Scientist: What are we starting from? The target is a DUF421 domain-containing protein from Snodgrassella, possibly just one domain of it: MKLFSSPCAHLMAVVVIENGVINCPSLEALEHDEEWLDKELNRLGQKLDEVFLAEVHEQKLWVYPDVKKAS

The starting design is a 91-residue minibinder: NLLPSDNITIIVSKELSELVKEQEKILNKAEKSKKPEKYLDDIDRVADDHIEELEELLKGYDPDDVEHAVNIFYRIRDHVKGVILEIKAAQ

Computed backbone of the complex, before any changes:
């Protein structure tokens, strides 16, 4: 079943961080670098090692904080 | 023409951090309980309360972004419920 709306610009989210580890090929494919990612994490008040998952969707970084690592 | 669309991720990040703090408190109680599954309803209630707040804060933002943000909160809720069920299974 297909549920896509007419505009296709926001169909996919690209994972760029998993369990605190940057996926550099994914960042590079989005024409971003680690400097951009570090600035975005700082702007969002997030630390890399406390990120469970982060994705780029609609040219924005969305961050899922780690729930079970209270540190 | 000049919309601060990036503000939505800041708002979402702050509200999500508050959700996570509350759900970690519930997880701590579940870890000490002989019936961890009793806390599943509390996880749902806390998530629903935070989603209601989030939707109010995000009035006027792009509906597709709001839907994406709400889905993140549901995914966190589901992840935490899974952790509670793992605690139960380990007993």
């Amino acid at each position: 079943m297909k549920l896509f709306s007419s505009p296709c610009a926001h169909l996919m989210a690209v994972v760029v961080i998993e369990n605190g580890v940057i996926n550099c090929p994914s960042l590079e494919a989005l024409e971003h670098d680690e400097e951009w990612l570090d600035k975005e994490l700082n702007r969002l008040g997030q630390k890399l090692d406390e990120v469970f998952l982060a994705e780029v969707h609609e040219q924005k970084l969305w961050v899922y904080p780690d729930v079970k690592k209270a540190s | 023409n000049l919309l601060p669309s990036d503000n939505i991720t800041i708002i979402v990040s702050k509200e999500l951090s508050e959700l996570v703090k509350e759900q970690e408190k519930i997880l701590n109680k579940a870890e000490k309980s002989k019936k961890p599954e009793k806390y599943l309803d509390d996880i749902d209630r806390v998530a629903d309360d935070h989603i209601e707040e989030l939707e109010e804060l995000l009035k006027g933002y792009d509906p597709d972004d709001v839907e994406h943000a709400v889905n993140i909160f549901y995914r966190i809720r589901d992840h935490v419920k899974g952790v509670i069920l793992e605690i139960k299974a380990a007993q």

Where do the two meet?

Colleague: The target offers a strand surface bearing Glu55, His57, Lys60, Trp62, Tyr64 and Pro65, flanked by helical Arg43 and Leu44 and loop residues Gln46 and Val67. The binder lays helices 1 and 3 across it, and both touch Trp62. Every structure here is a prediction, and every binding outcome is inferred from those structures without measurement.

Scientist: With the starting design as our baseline, what does Ser13Asp in the binder's helix 1 do?

Colleague: It comes out far behind in the prediction. Ser13 rests against the target's Leu44 and hydrogen-bonds to its backbone and to Gln46. Aspartate keeps only the Gln46 bond, and binder Glu24 loses contact with target Val67. A likely reason is that a carboxylate cannot donate a hydrogen bond as serine's hydroxyl can.

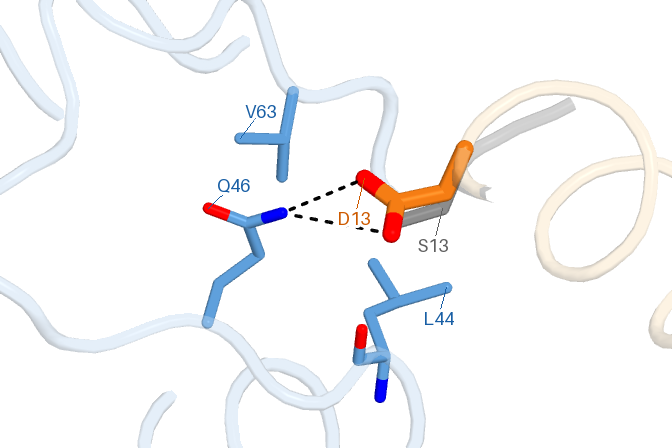
Ser13Asp, with the old side chain gray, the new one orange, and target Leu44, Gln46 and Val63 blue. Only one of the repeated predictions is pictured each time, with dashes for its possible hydrogen bonds; a bond that most other predictions lack is treated as absent in the text.

Scientist: What about Glu24Ala in helix 1 together with Asp64Asn in helix 3?

Colleague: That design comes out ahead, and both substitutions enter the baseline. Where Glu24 lay against target Val67, Ala24 meets Ala70, and binder Ser17 gains a hydrogen bond to target Gln46. Position 64 has no lasting target contact in either form. A smaller side chain may let the helix settle beside the loop, or shedding two negative charges may help, but the effects can't be separated.

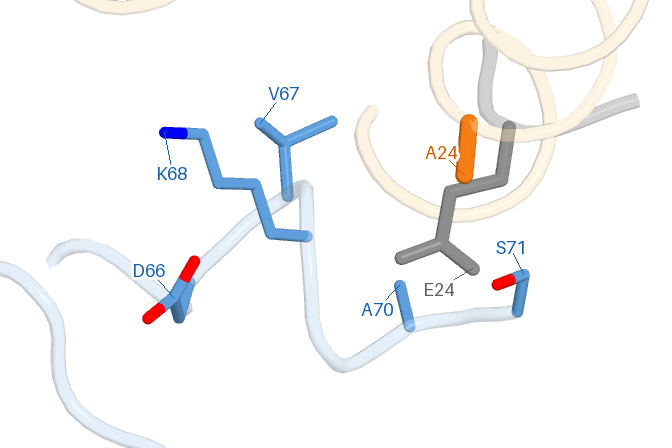
Glu24Ala beside target Val67, Lys68 and Ala70.

Scientist: How does Ala69Met in helix 3 fare?

Colleague: It falls far behind, and the prediction can't place the binder reliably. Ala69 only grazes the target's Trp62 in the baseline. Perhaps there is too little room for a long side chain, though there are no dependable new contacts to confirm that.

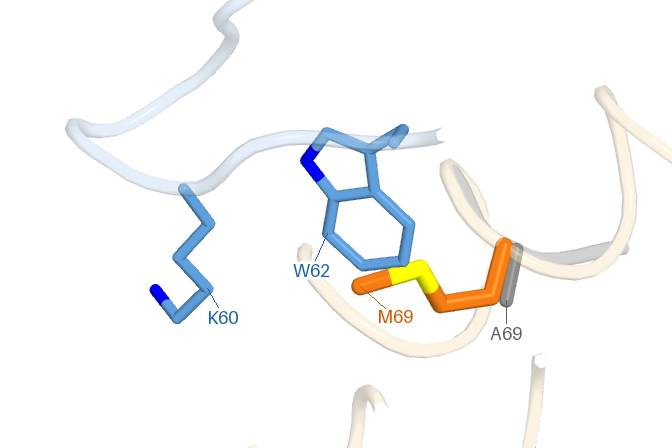
Ala69Met laid onto the baseline pose, near target Lys60 and Trp62.

Scientist: And Val20Ile, in helix 1?

Colleague: Far behind the baseline, with an uncertain binding arrangement. Val20 nestles against the target's Pro65 and Val67. Isoleucine is similarly branched and hydrophobic, with just one more carbon, so the result suggests a tight limit on size.

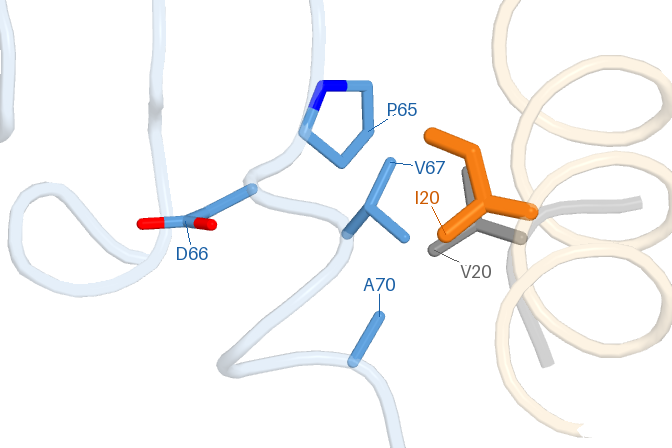
Val20Ile near target Pro65, Asp66, Val67 and Ala70.

Scientist: What happens with Thr9Val in the same helix?

Colleague: The design comes out behind. Thr9 touches the target's Lys60 and Trp62 and hydrogen-bonds to Arg43. Valine has nearly the same shape, keeps the first two contacts and adds Leu44, but it has no hydroxyl for Arg43. The extra packing apparently doesn't repay the lost bond.

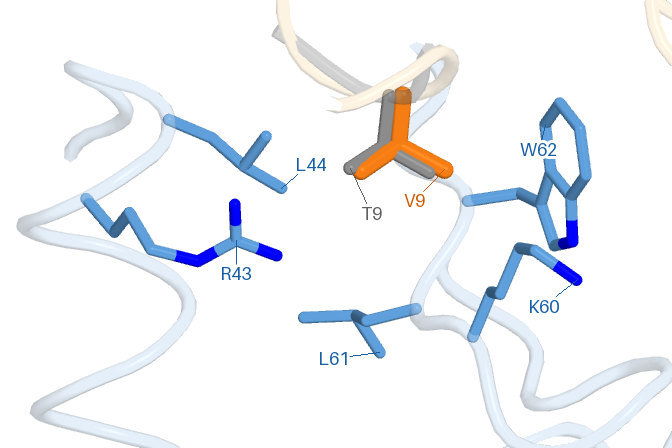
Thr9Val among target Arg43, Leu44, Lys60 and Trp62.

Scientist: Two turns along, what does Leu16Phe do?

Colleague: It lands far behind in the prediction. Leu16 contacts target Pro65, and phenylalanine reaches Tyr64 too, but the binder shifts. Its Val12, Leu27 and Ile72 gain contacts with target Tyr64, Val67 and Leu53, respectively. Meanwhile, its Asp6 backbone and Thr9 lose their hydrogen bonds to target Arg43, and its Ile8 leaves Lys60. The bulky ring seems to lever the start of helix 1 out of place.

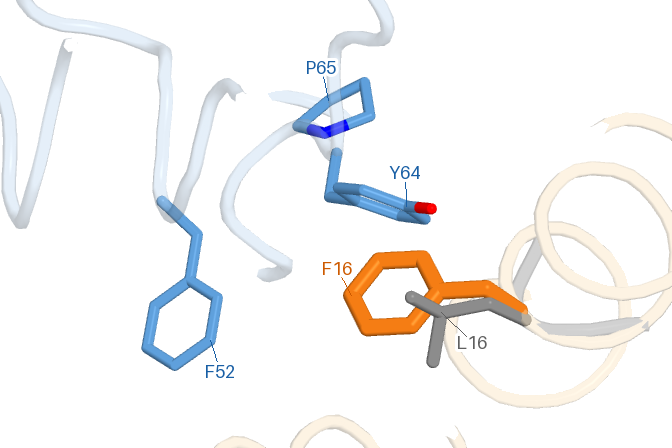
Leu16Phe near target Phe52, Tyr64 and Pro65, with the old binder laid onto the new pose.

Scientist: How about Ile72Met, in helix 3?

Colleague: This one comes out ahead, so Met72 joins Ala24 and Asn64 in the baseline. Both isoleucine and methionine lie against the target's Trp62 and Tyr64, but binder Leu16 now reaches Tyr64 as well. Methionine is unbranched and flexible, with a sulfur that suits aromatic rings, so it may fit the same neighbors more comfortably.

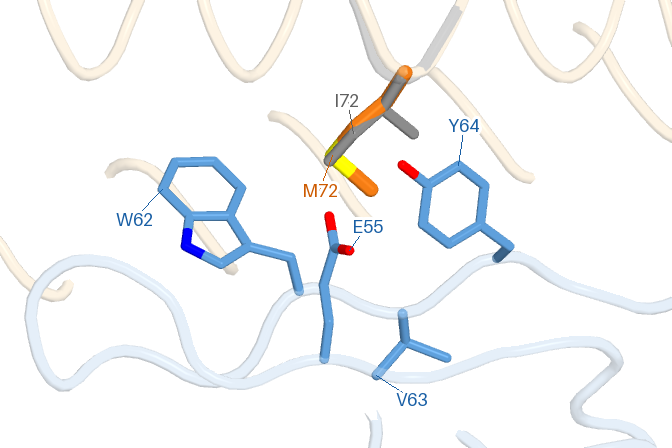
Ile72Met beside target Glu55, Trp62 and Tyr64.

Scientist: What does Ile8Glu do, near the start of helix 1?

Colleague: It puts the design behind the new baseline. Ile8 covers the target's Lys60 and Trp62, whereas glutamate forms a salt bridge with Lys60 and gives up Trp62. Binder Asp6 and Thr9 also lose their hydrogen bonds to target Arg43, while binder Leu2 picks up target Leu30, His32 and Trp36. Hydrophobic packing appears to hold this end better than a charge pair does.

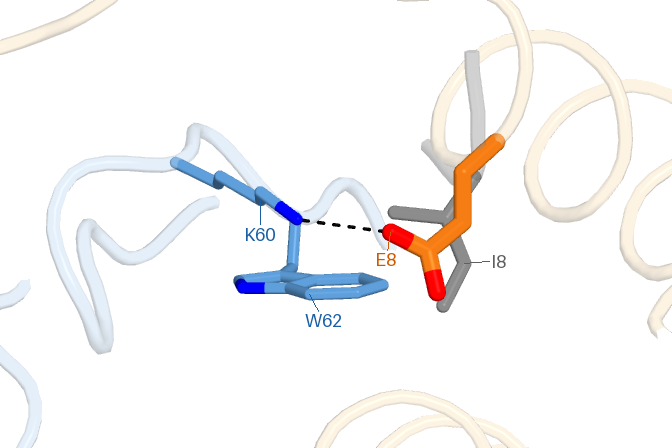
Ile8Glu next to target Lys60 and Trp62.

Scientist: Suppose Ser5Asp in helix 1 is combined with Met72Ile in helix 3?

Colleague: The pair comes out behind. Asp5 leans on target Lys60, which serine only brushed. Ile72 still meets target Trp62 and Tyr64, but binder Leu16 loses Tyr64 and binder Ala24 loses Ala70. Since methionine beats isoleucine as a single substitution, the reversal probably contributes. The effect of Asp5 alone is unknown.

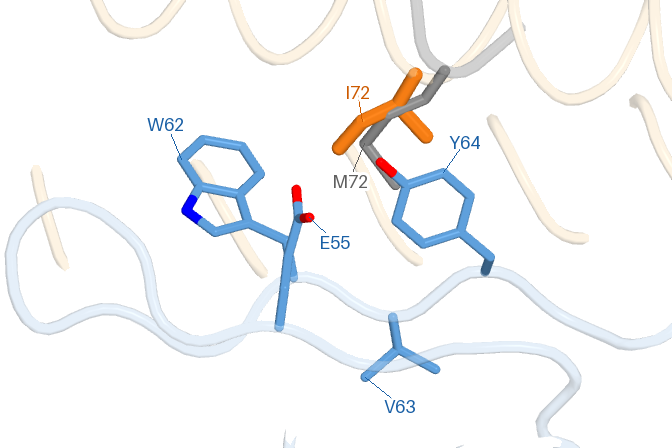
Met72Ile beside target Glu55, Trp62 and Tyr64.

Scientist: Where does Ala24Phe in helix 1 land?

Colleague: Far behind. Ala24 touches target Ala70, while phenylalanine finds no consistent partner and the binder moves. Its Ser13 loses both the backbone bond and the packing with target Leu44, and its Ser17 loses the bond to Gln46. The ring may be too large to sit beside the loop in the baseline arrangement.

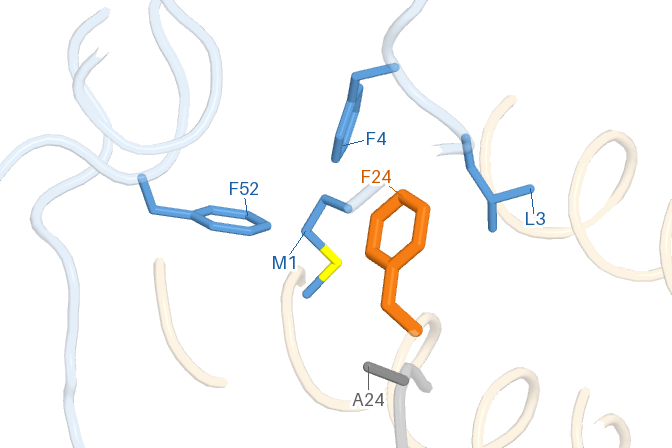
Ala24Phe with target Met1, Leu3, Phe4 and Phe52, the old binder laid onto the new pose.

Scientist: What about Ile8Gln with Val20Asn, both in helix 1?

Colleague: Together they come out far behind, and no trustworthy pose emerges. In the baseline, Ile8 lies over target Lys60 and Trp62, and Val20 over Pro65 and Val67. Polar amides are costly to bury without hydrogen-bond partners, which could matter at either patch, but neither substitution can be singled out.

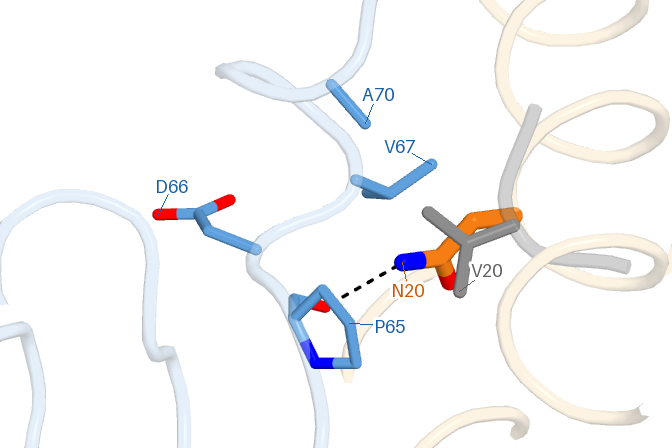
Val20Asn near target Pro65, Asp66, Val67 and Ala70.

Scientist: And Ile8Tyr by itself?

Colleague: The prediction puts it far behind, with the binder's placement unresolved. An aromatic ring might seem a natural partner for the target's Lys60 and Trp62, but tyrosine is longer and more rigid than the isoleucine that contacts them. Taken with the glutamate result, this suggests a preference for a compact aliphatic side chain.

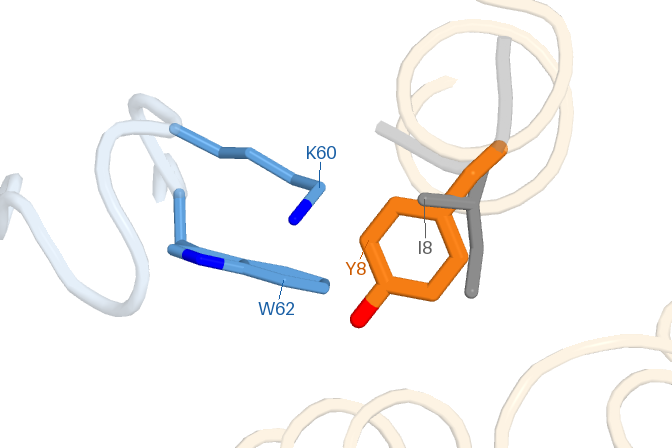
Ile8Tyr laid onto the baseline pose, next to target Lys60 and Trp62.

Scientist: How does Arg75Lys in helix 3 compare?

Colleague: It comes out about level, and the baseline keeps arginine. Arg75 makes a salt bridge with target Glu55 and both hydrogen-bonds to and rests on Tyr64. Lysine retains only the Tyr64 packing. Those polar links may add little overall, perhaps because water competes for them.

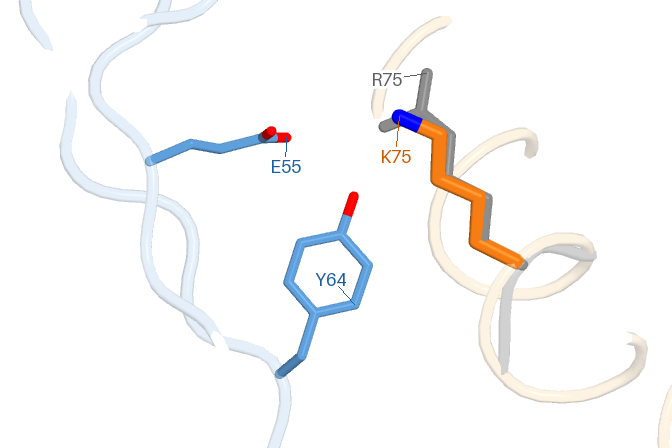
Arg75Lys with target Glu55 and Tyr64.

Scientist: What of His68Leu and Ala69Phe together, in that helix?

Colleague: That design trails far behind and has no dependable pose. His68 hydrogen-bonds to target Glu55 and touches His57 and Trp62, while Ala69 just skims Trp62. Leucine can't make that bond, and phenylalanine adds considerable bulk. Crowding at position 69 would agree with the methionine result, though the leucine may share responsibility.

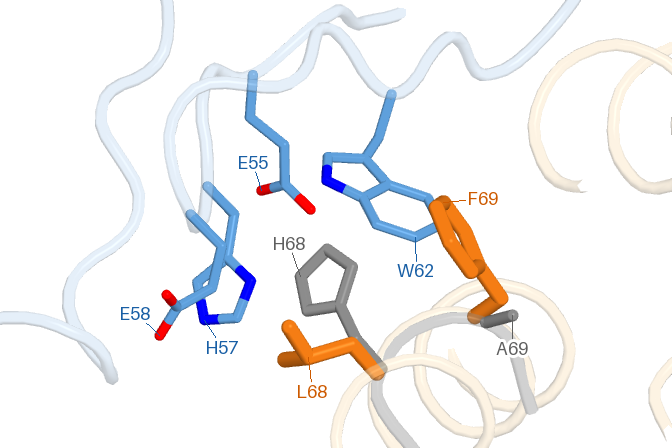
His68Leu and Ala69Phe laid onto the baseline pose, near target Glu55, His57 and Trp62.

Scientist: Back in helix 1, what does Ser13Arg do?

Colleague: It comes out behind. Arginine preserves serine's hydrogen bonds to the target's Leu44 backbone and Gln46, and packs against both residues. The losses lie farther along the binder, where Ser17, Val20 and Ala24 part from target Gln46, Pro65 and Ala70, respectively. Making room for the long side chain may disturb the rest of the helix's fit.

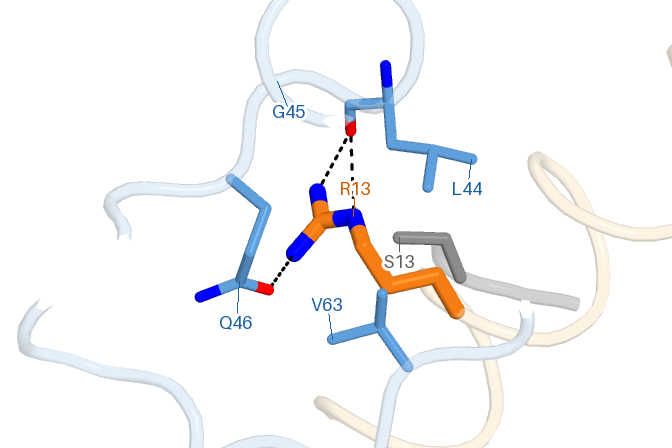
Ser13Arg beside target Leu44, Gly45 and Gln46.

Scientist: And Lys21Arg with Ala24Ile, farther along that helix?

Colleague: The combination finishes behind the baseline. Lys21 has only a glancing contact with target Ala70, and arginine makes no persistent one. Ile24 meets target Val67 and Lys69 in place of Ala70. That fits a preference for a small residue at position 24, although this design doesn't isolate it.

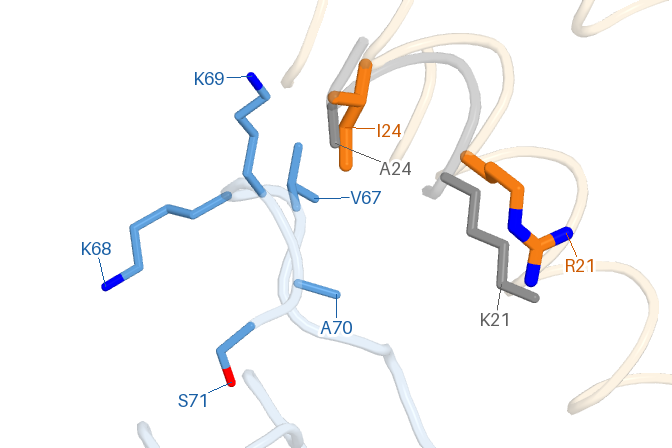
Ala24Ile and Lys21Arg near target Val67, Lys69 and Ala70.

Scientist: What happens with Asp65Gly in helix 3?

Colleague: The prediction is essentially unchanged, and Asp65 stays in the baseline. Aspartate forms a salt bridge with target Lys60 and lies against Trp62, whereas glycine keeps only a faint touch on Trp62. The contacts don't explain why that loss costs so little.

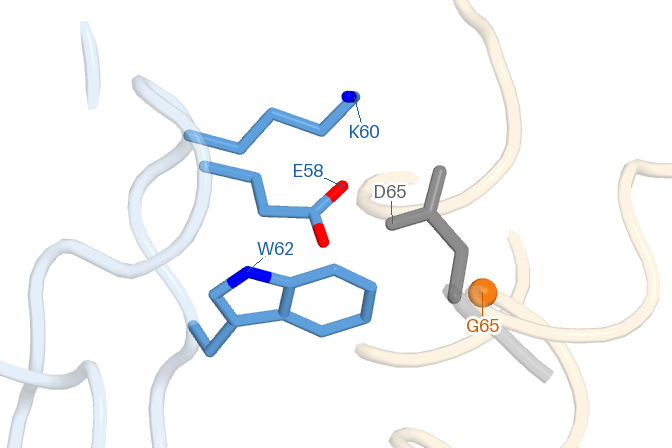
Asp65Gly near target Glu58, Lys60 and Trp62.

Scientist: How do Thr9Leu and Ser17Phe fare together in helix 1?

Colleague: They come out far behind. Leu9 still contacts target Lys60 and Trp62 but can't hydrogen-bond to Arg43, and Phe17 trades serine's bond to Gln46 for contact with Pro65. Binder Asp6 also loses its backbone bond to Arg43, and binder Ile8 comes away from Lys60 and Trp62. Replacing two small hydroxyl-bearing residues with larger hydrophobic ones plausibly unseats the helix, though each one's share is unclear.

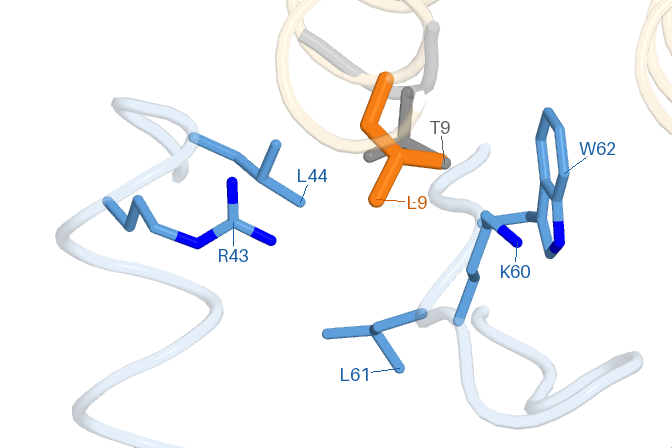
Thr9Leu among target Arg43, Leu44, Lys60 and Trp62.

Scientist: Which design is best overall?

Colleague: The one carrying Glu24Ala, Asp64Asn and Ile72Met. It comes out far ahead of the start, with a confidently predicted interface. Its sequence is: NLLPSDNITIIVSKELSELVKEQAKILNKAEKSKKPEKYLDDIDRVADDHIEELEELLKGYDPNDVEHAVNMFYRIRDHVKGVILEIKAAQ

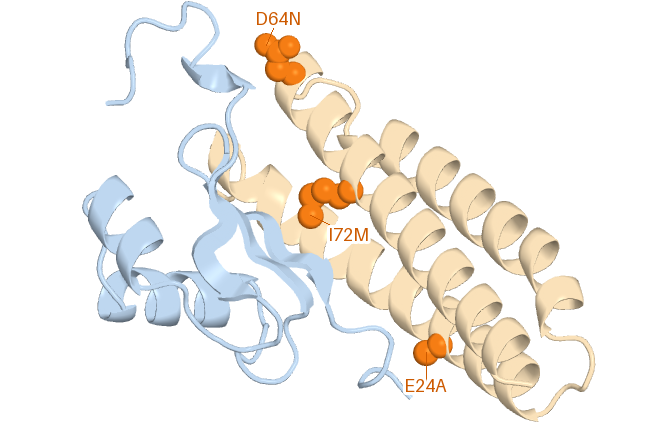
The whole final complex, with the target pale blue, the binder pale orange, and side chains that differ from the start as orange spheres.

Scientist: So what does this target want from a binder?

Colleague: The predictions favor closely fitted hydrophobic side chains along the target's strand and the loop after it. On the binder, that means Ile8 over Lys60 and Trp62, flexible Met72 over Trp62 and Tyr64, Leu16 over Tyr64 and Pro65, and Val20 over Pro65 and Val67. Alongside these, they favor small hydroxyl-bearing residues at binder positions 9, 13 and 17, hydrogen-bonded to target Arg43, the Leu44 backbone and Gln46, and alanine at binder positions 24 and 69. Binder His68 supplies a bond to target Glu55, though its importance, like that of Ser17, rests only on a paired substitution.

The binder's salt bridges from positions 65 and 75 each look dispensable in the predictions. What they disfavor is extra bulk at positions 8, 13, 16, 20, 24 or 69, a negative charge at 8 or 13, and loss of the hydroxyl at 9. A substitution that adds a contact of its own can still come out behind if helix 1 loses its fit elsewhere.